# Design review of a minibinder against a Streptomyces ParB family protein

The starting design is a 63-residue, five-stranded minibinder that sits against helices and strands of a ParB/RepB/Spo0J family partition protein from an unclassified Streptomyces.

Target sequence, possibly a single domain: MVIDGHRRLAAAIAADLDELRINVNDALATTAAAIIESPLIADVHRVDVAPLDQANALQELVSVHGSQGKVAKRLDKTPAWVSQRLALLELTPDLQEKVESGELRVEPARRIGRMTKTEQADAAKKVIEAPRTARQRG

Starting binder: DSIKFFRVEVRGKSGREYDLLFMINEDSNKASAIDLDTKEVYSAEVRYDPDGGVYIVTFRPVQ

Structure prediction before any mutation:
């Protein structure tokens, strides 16, 4: 089945934006002149994306492409990579809040999200209450 | 993680404003973008310009 609207919308955005230049180093983020060297783009603003927002974005891709495997292929990753990140969405709302606040680190949260809701609470308590040597960053 | 997530606000030639979330694979130079307002998804190719420290992103039609 061919859904024509996606092709036409993709062609429109390509014509409207042409080449997009995204600074990846804040020290090299320069004046509007650096942005204007992509002559078709007037304003570009970059914002960091929180882990749960990353997971929501991946879920949106799964909805569009139809499977985690197709998303993985498009991103040149494995289905396991996608599944691990989507696991944050399976956390209870309380634990998702703790991920956003930093109380529950992202890496253990991905493992906990694959557990049953009952198991999640106990596992998260153990991780949060364990002695911590980590900085609040990273 | 080799996937970088960027939220980008940009104005096109038509004057249309886009609020895009990019997912860029730094190893393969492939990217996807979601328009956060419309939920439309786009494929893109990425080229890294080491002189400027920038990704140069070109959108591709979905097939």
């Amino acid at each position: 089945m061919v859904i024509d609207g996606h092709r036409r919308l993709a062609a429109a955005i390509a014509a409207d934006l042409d080449e997009l230049r995204i600074n990846v180093n804040d020290a090299l983020a320069t004046t509007a002149a650096a942005i204007i060297e992509s002559p078709l783009i007037a304003d570009v603003h970059r914002v960091d994306v929180a882990p749960l927002d990353q997971a929501n974005a991946l879920q949106e891709l799964v909805s569009v492409h139809g499977s985690q495997g197709k998303v993985a292929k498009r991103l040149d990753k494995t289905p396991a990579w996608v599944s691990q990140r989507l696991a944050l969405l399976e956390l209870t709302p309380d634990l998702q809040e703790k991920v956003e606040s930093g109380e529950l680190r992202v890496e253990p949260a991905r493992r906990i999200g694959r557990m049953t809701k009952t198991e999640q609470a106990d596992a998260a308590k153990k991780v949060i209450e364990a002695p911590r040597t980590a900085r609040q960053r990273g | 993680d080799s996937i970088k997530f960027f939220r980008v606000e940009v104005r096109g030639k038509s004057g249309r404003e886009y609020d895009l979330l990019f997912m860029i694979n730094e190893d393969s130079n492939k990217a996807s973008a979601i328009d956060l307002d419309t939920k439309e998804v786009y494929s893109a190719e990425v080229r890294y310009d080491p002189d400027g420290g920038v990704y140069i992103v070109t959108f591709r039609p979905v097939q």

Binder strand 5 pairs with the target backbone at L20, I22 and V24, while Y18, Y42 and F59 gather around target I13. Binder F5, L21, M23 and I34 cover a second patch that includes target V49, A57 and L61. All structures and effects on binding are a prediction model's estimates, not measurements.

Each round edits the template, meaning the best binder so far.

Round 1. E9R+V54T+T58R changes strands 1 and 5. Binder V54 packs against target I22 and N23, E9 grazes target D43 to H45, and T58 grazes target D18 and E19. Predicted affinity rises, and this becomes the template. T54 lies against target R21 and I22, while R9 and R58 brush target D43 and D18, respectively. Better charge matching may help, though no edit is isolated.

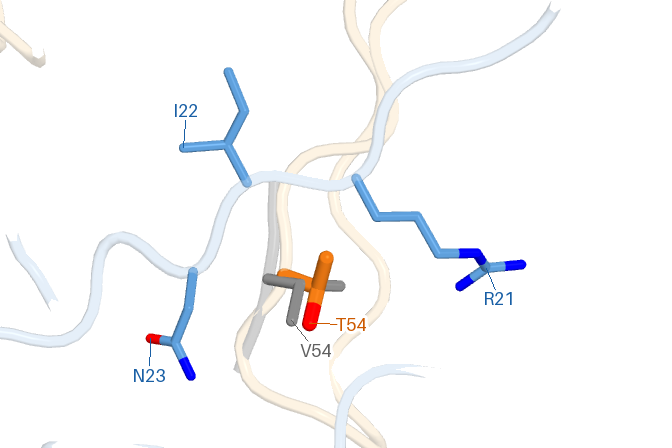
V54T beside target R21, I22 and N23, with the old side chain gray, the new one orange and target residues blue. Throughout, dashed lines are the polar contacts of just the one model drawn; the text follows the consensus of the predictions, so the two can differ.

Round 2. In F5Q+R7L+E40I, the outgoing F5 rests on target V49 and Q54, R7 skims target V47 and V49, and E40 meets target L9. Predicted affinity falls sharply, and the template stays. The variant cannot be placed reliably. Removing an aromatic ring from a largely nonpolar patch is one plausible cause.

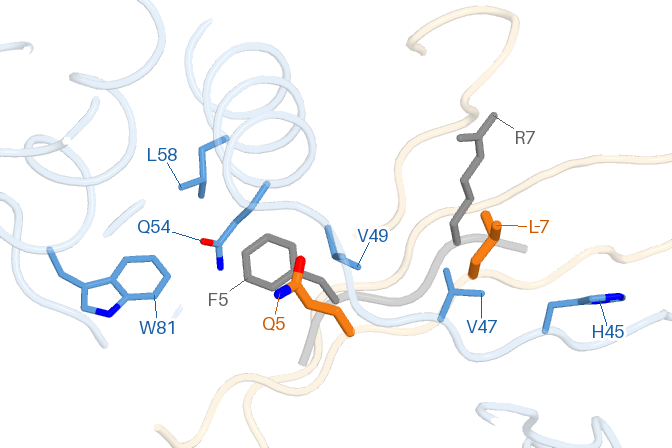
F5Q+R7L with target V47, V49, Q54 and W81.

Round 3. N25Y+I56R replaces a strand 2 asparagine, hydrogen-bonded to the backbone of target L75, and a strand 5 isoleucine lying across target E19 and R21. There is a large fall in predicted affinity, so both edits are dropped. No dependable pose emerges. Tyrosine may be too bulky for its site, or target R21 may repel the arginine.

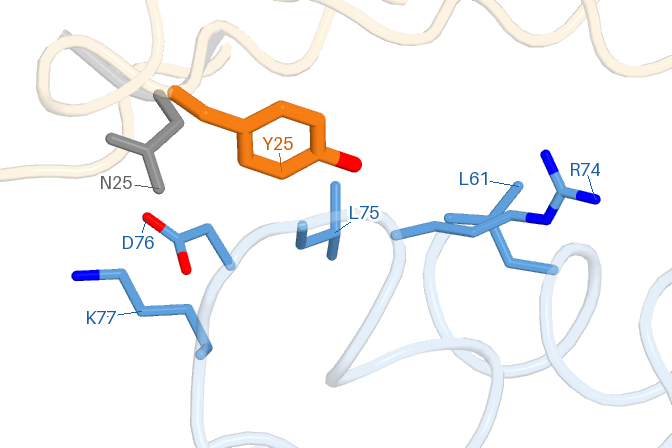
N25Y laid onto the template's pose, near target L75, D76 and K77.

Round 4. F5I+S14N alters the ring against target V49 and Q54 and a loop serine that hydrogen-bonds to target D16. Predicted affinity falls steeply, leaving the template as it was. The binding geometry is uncertain. With round 2, this suggests position 5 needs more than hydrophobicity, but disturbing the serine could equally be responsible.

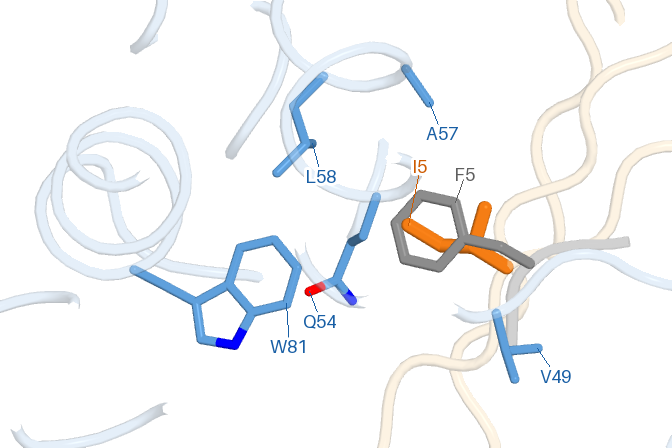
F5I among target V49, Q54, L58 and W81.

Round 5. S32E lengthens a strand 3 residue that only just reaches target L61 and L75. Predicted affinity rises, and the edit joins the template. E32 packs against target L61, R74 and L75, hydrogen-bonds to H65 and forms a salt bridge with R74. Glutamate probably fits because its carbon stem covers the leucines while its charged tip reaches polar partners, outweighing binder P61's lost contact with target A11.

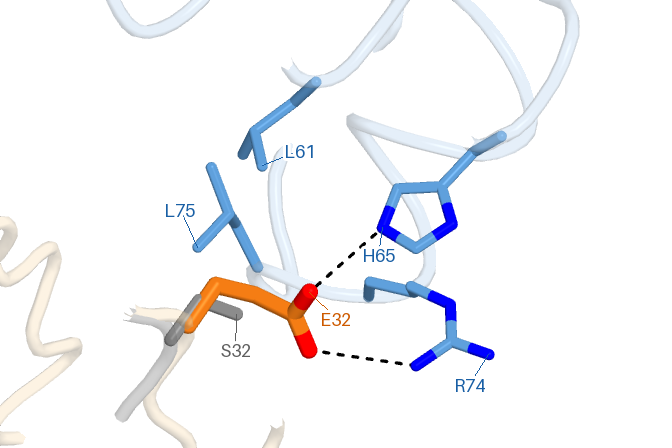
S32E with target L61, H65, R74 and L75.

Round 6. N25S shortens the side chain bonded to the backbone of target L75. Predicted affinity falls, so asparagine stays. Serine keeps that bond and packs against L75, so the local contacts offer little explanation. Elsewhere, binder F5 leaves target W81 and binder K13 loses its salt bridge to target D18, perhaps reflecting a small shift in seating.

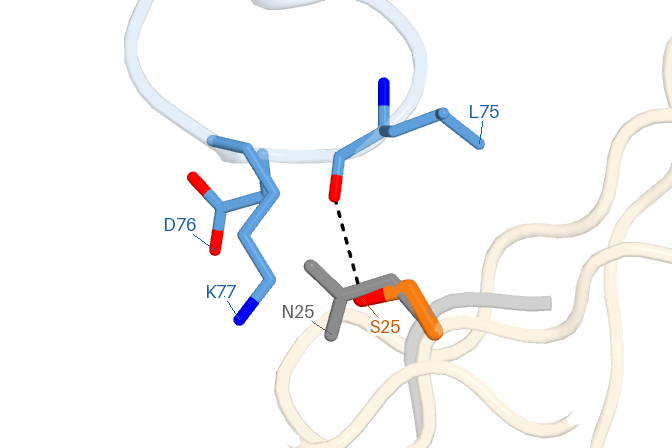
N25S beside target L75, D76 and K77.

Round 7. G53N+I56V edits strand 5, where G53 pairs with the backbone of target V24 and I56 contacts target E19 and R21. Predicted affinity holds about level, and neither edit is kept. Those contacts survive, and N53 adds packing on V24. The W81 and D18 contacts lost in round 6 disappear here too, so they probably do not explain that fall.

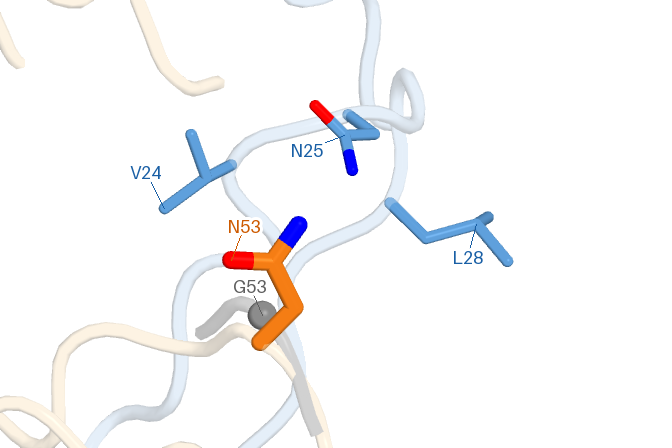
G53N near target V24, N25 and L28.

Round 8. S28A+G53N pairs the same glycine edit, opposite target V24, with one at a loop serine touching target D76. With predicted affinity essentially unchanged, the template stands. A28 still touches D76, and N53 adds a hydrogen bond to the V24 backbone, which may merely replace one to water.

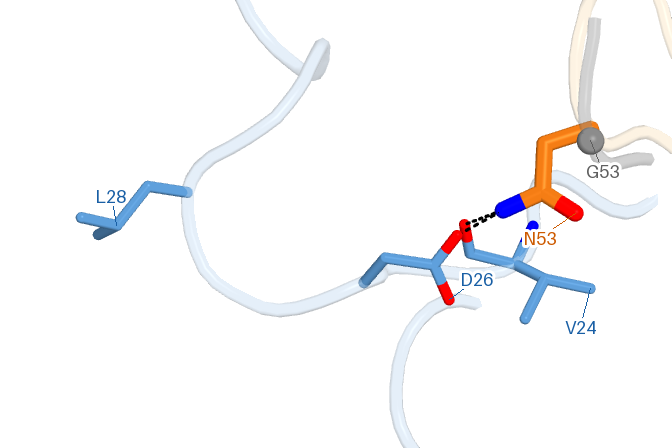
G53N near target V24, D26 and L28.

Round 9. R11N+K30Q+F59Y changes two basic residues and a strand 5 ring. R11 grazes target L17 and L40, K30 grazes target K73, R74 and D76, and F59 sits on target I13, A14 and L17. Predicted affinity falls, and the set is discarded. Y59 keeps A14 and L17 but loses I13, while N11 and Q30 remain marginal. A hydroxyl may suit this nonpolar patch poorly, or the lost charges may matter.

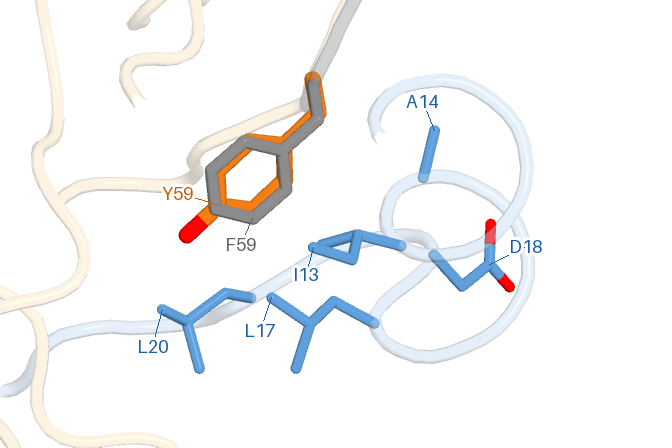
F59Y against target I13, A14 and L17.

Round 10. G12R+I56V replaces a strand 1 glycine lightly touching target D16 and L17, and trims the isoleucine on target E19 and R21. Predicted affinity hardly moves, and the template is retained. V56 keeps its partners, and R12 reaches target L40 and forms a salt bridge with D16. Binder K13 loses its backbone bonds to D16, possibly cancelling the gain.

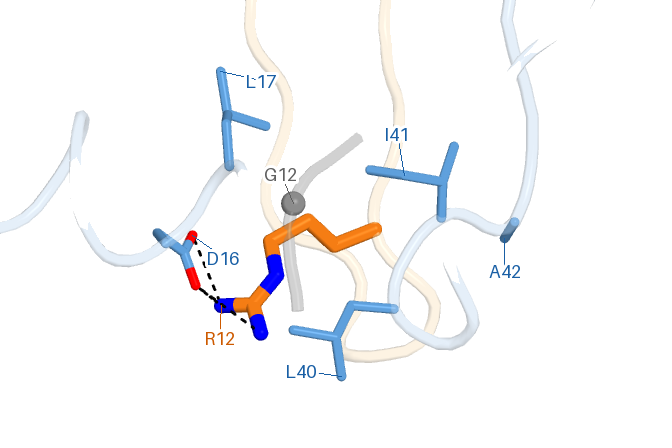
G12R with target D16, L17 and L40.

Round 11. I3Y+L21E+G53M spans three strands. I3 rests on target K77 and W81, L21 on target V49 and A57, and G53 pairs with target V24. Predicted affinity falls far below the template's, and nothing carries forward. There is no trustworthy pose to inspect. Burying a charge at position 21 is a likely cause, though either bulky replacement could contribute.

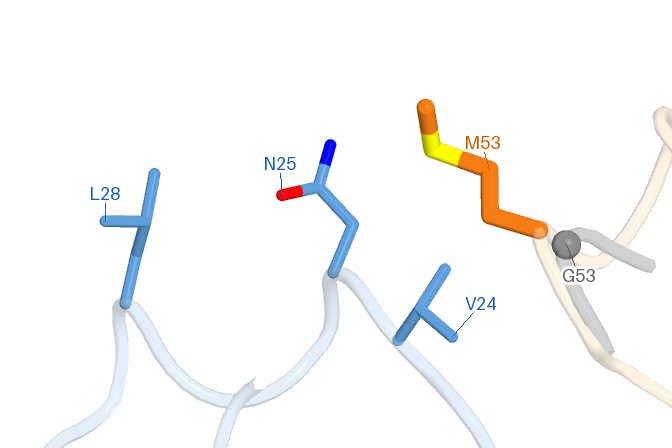
G53M near target V24, N25 and L28.

Round 12. V57A shrinks a strand 5 residue paired with the backbone of target L20. Predicted affinity is about the same, so valine remains. Alanine preserves the pairing, which suggests the backbone does most of the work here.

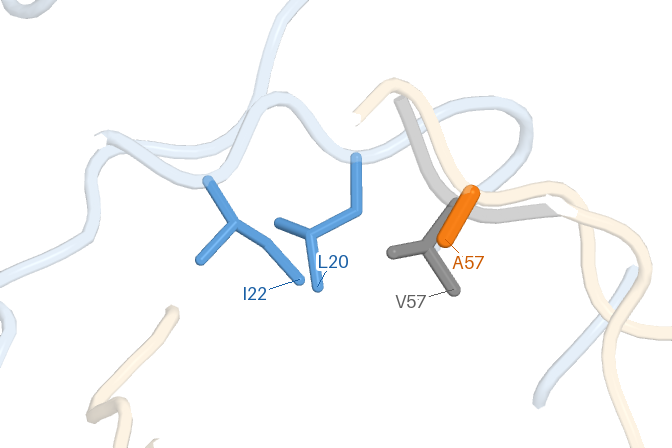
V57A beside target L20 and I22.

Round 13. D1S+Y42F+I56V edits the terminal aspartate salt-bridged to target R85, the strand 4 tyrosine on target I13, and the isoleucine on target E19 and R21. No clear change in predicted affinity follows, and none is adopted. S1 gives up the salt bridge and makes a backbone hydrogen bond to target K77. F42 and V56 keep their packing, as might be expected of conservative edits.

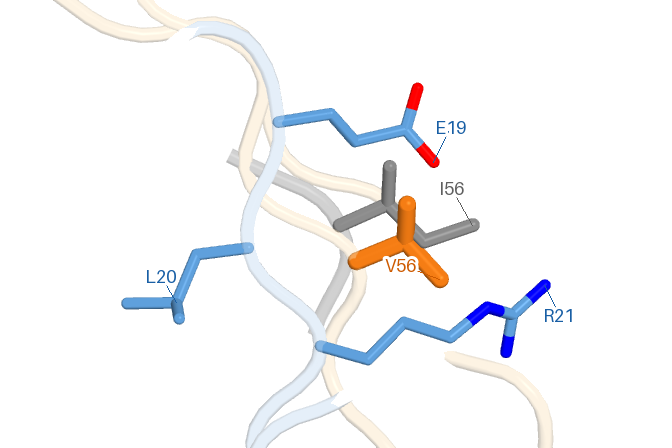
I56V with target E19, L20 and R21.

Round 14. D1S+Y42F repeats the edits facing target R85 and I13 while leaving binder I56 alone. Predicted affinity again stays level, and the template stands. S1 and F42 behave as before. Together, these rounds suggest that the tyrosine hydroxyl and the extra carbon of I56 add little.

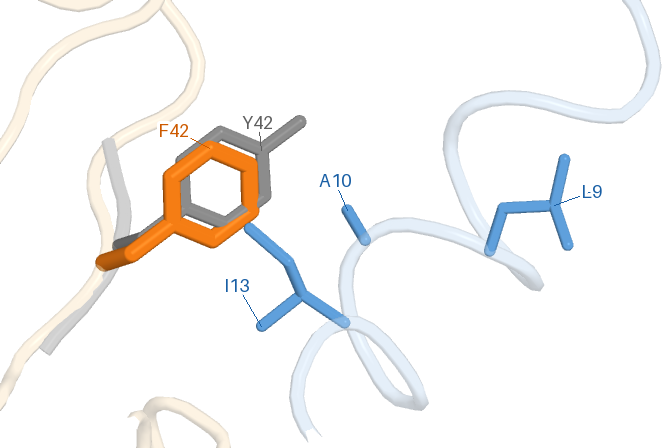
Y42F near target L9, A10 and I13.

Round 15. S2A+N25E replaces two hydrogen-bonding residues, S2 facing target K77 and N25 facing the backbone of target L75. Predicted affinity falls heavily, and the pair is dropped. The variant has no reliable placement. Glutamate cannot ordinarily donate a hydrogen bond and may be repelled by target D76, although a cost from S2A cannot be excluded.

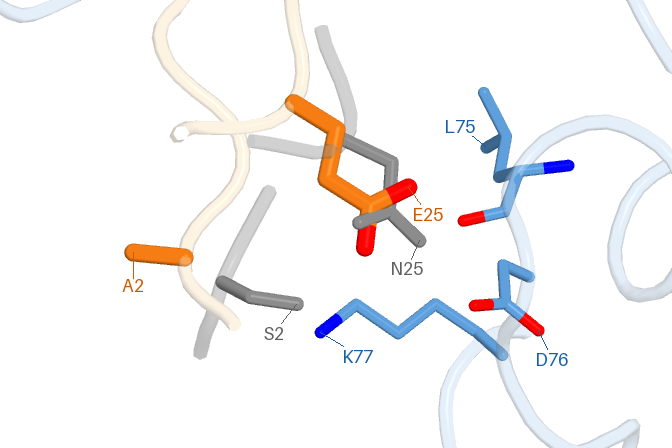
S2A+N25E with target L75, D76 and K77.

Round 16. E40W puts a large ring on strand 4, where glutamate touches target L9. Predicted affinity is little changed, and glutamate stays. W40 contacts target H6 as well as L9, and packing increases elsewhere. The contacts do not explain why this brings no benefit.

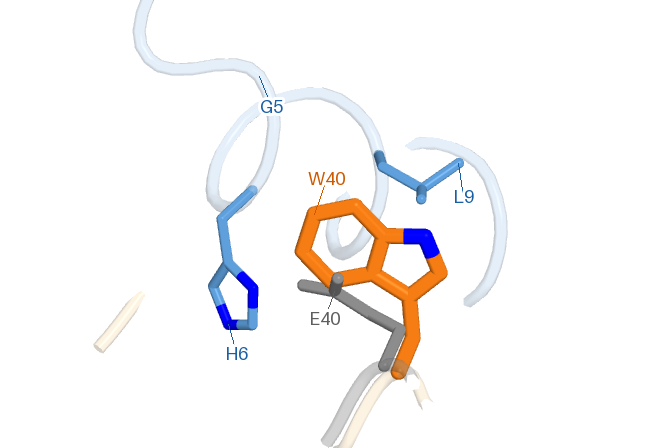
E40W beside target G5, H6 and L9.

Round 17. V10T+F59L edits a strand 1 valine resting on target L17 and the ring on target I13, A14 and L17. Predicted affinity rises, making this the template. T10 only brushes target L17, L20 and A42, while L59 keeps A14 and L17. Binder D1 gains a salt bridge to target K77 and a hydrogen bond to W81, though binder S43 loses its bond to target R74. The smaller leucine may let the binder settle differently, but neither edit can take sole credit.

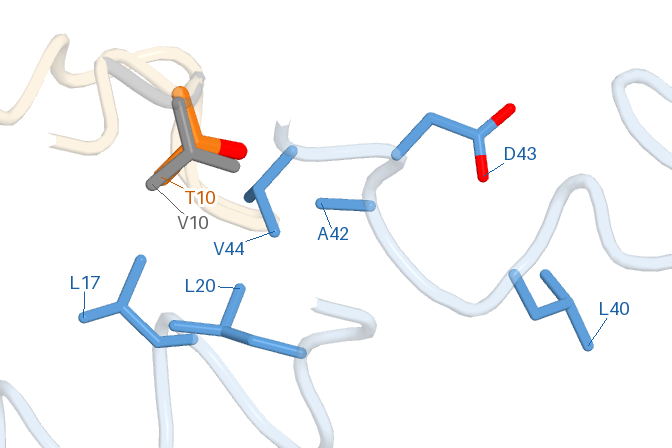
V10T among target L17, L20, A42 and V44.

The best design is the round 17 template, E9R+V10T+S32E+V54T+T58R+F59L, with a confidently modelled interface and predicted affinity far above the start.

Final binder: DSIKFFRVRTRGKSGREYDLLFMINEDSNKAEAIDLDTKEVYSAEVRYDPDGGTYIVRLRPVQ

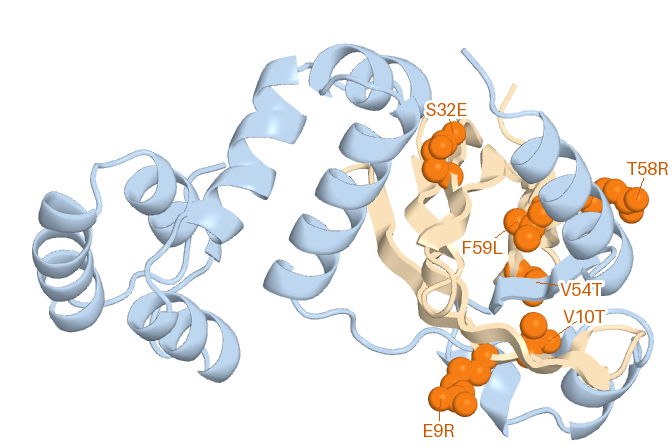
The final complex, with the target pale blue, the binder pale orange and side chains that differ from the start as orange spheres.

The predictions favor a binder that pairs its backbone at positions 53, 55 and 57 with target V24, I22 and L20, and keeps nonpolar I3, F5 and L21 over the patch around target V49, A57 and W81. Position 32 gives the clearest gain, with a glutamate reaching target H65 and R74. Position 25 favors asparagine, which bonds to the backbone of target L75 and D76. Leucine at 59 on target A14 and L17, arginine at 58 salt-bridged to target D18 and E19, arginine at 9 and threonines at 10 and 54 are supported only in combination.

The predictions argue against replacing N25 and, less certainly because other edits came along, against losing the F5 ring, charging position 21 or placing tyrosine at 59. Added contacts from larger side chains at binder positions 12, 40 and 53 bring no predicted gain in the variants tried.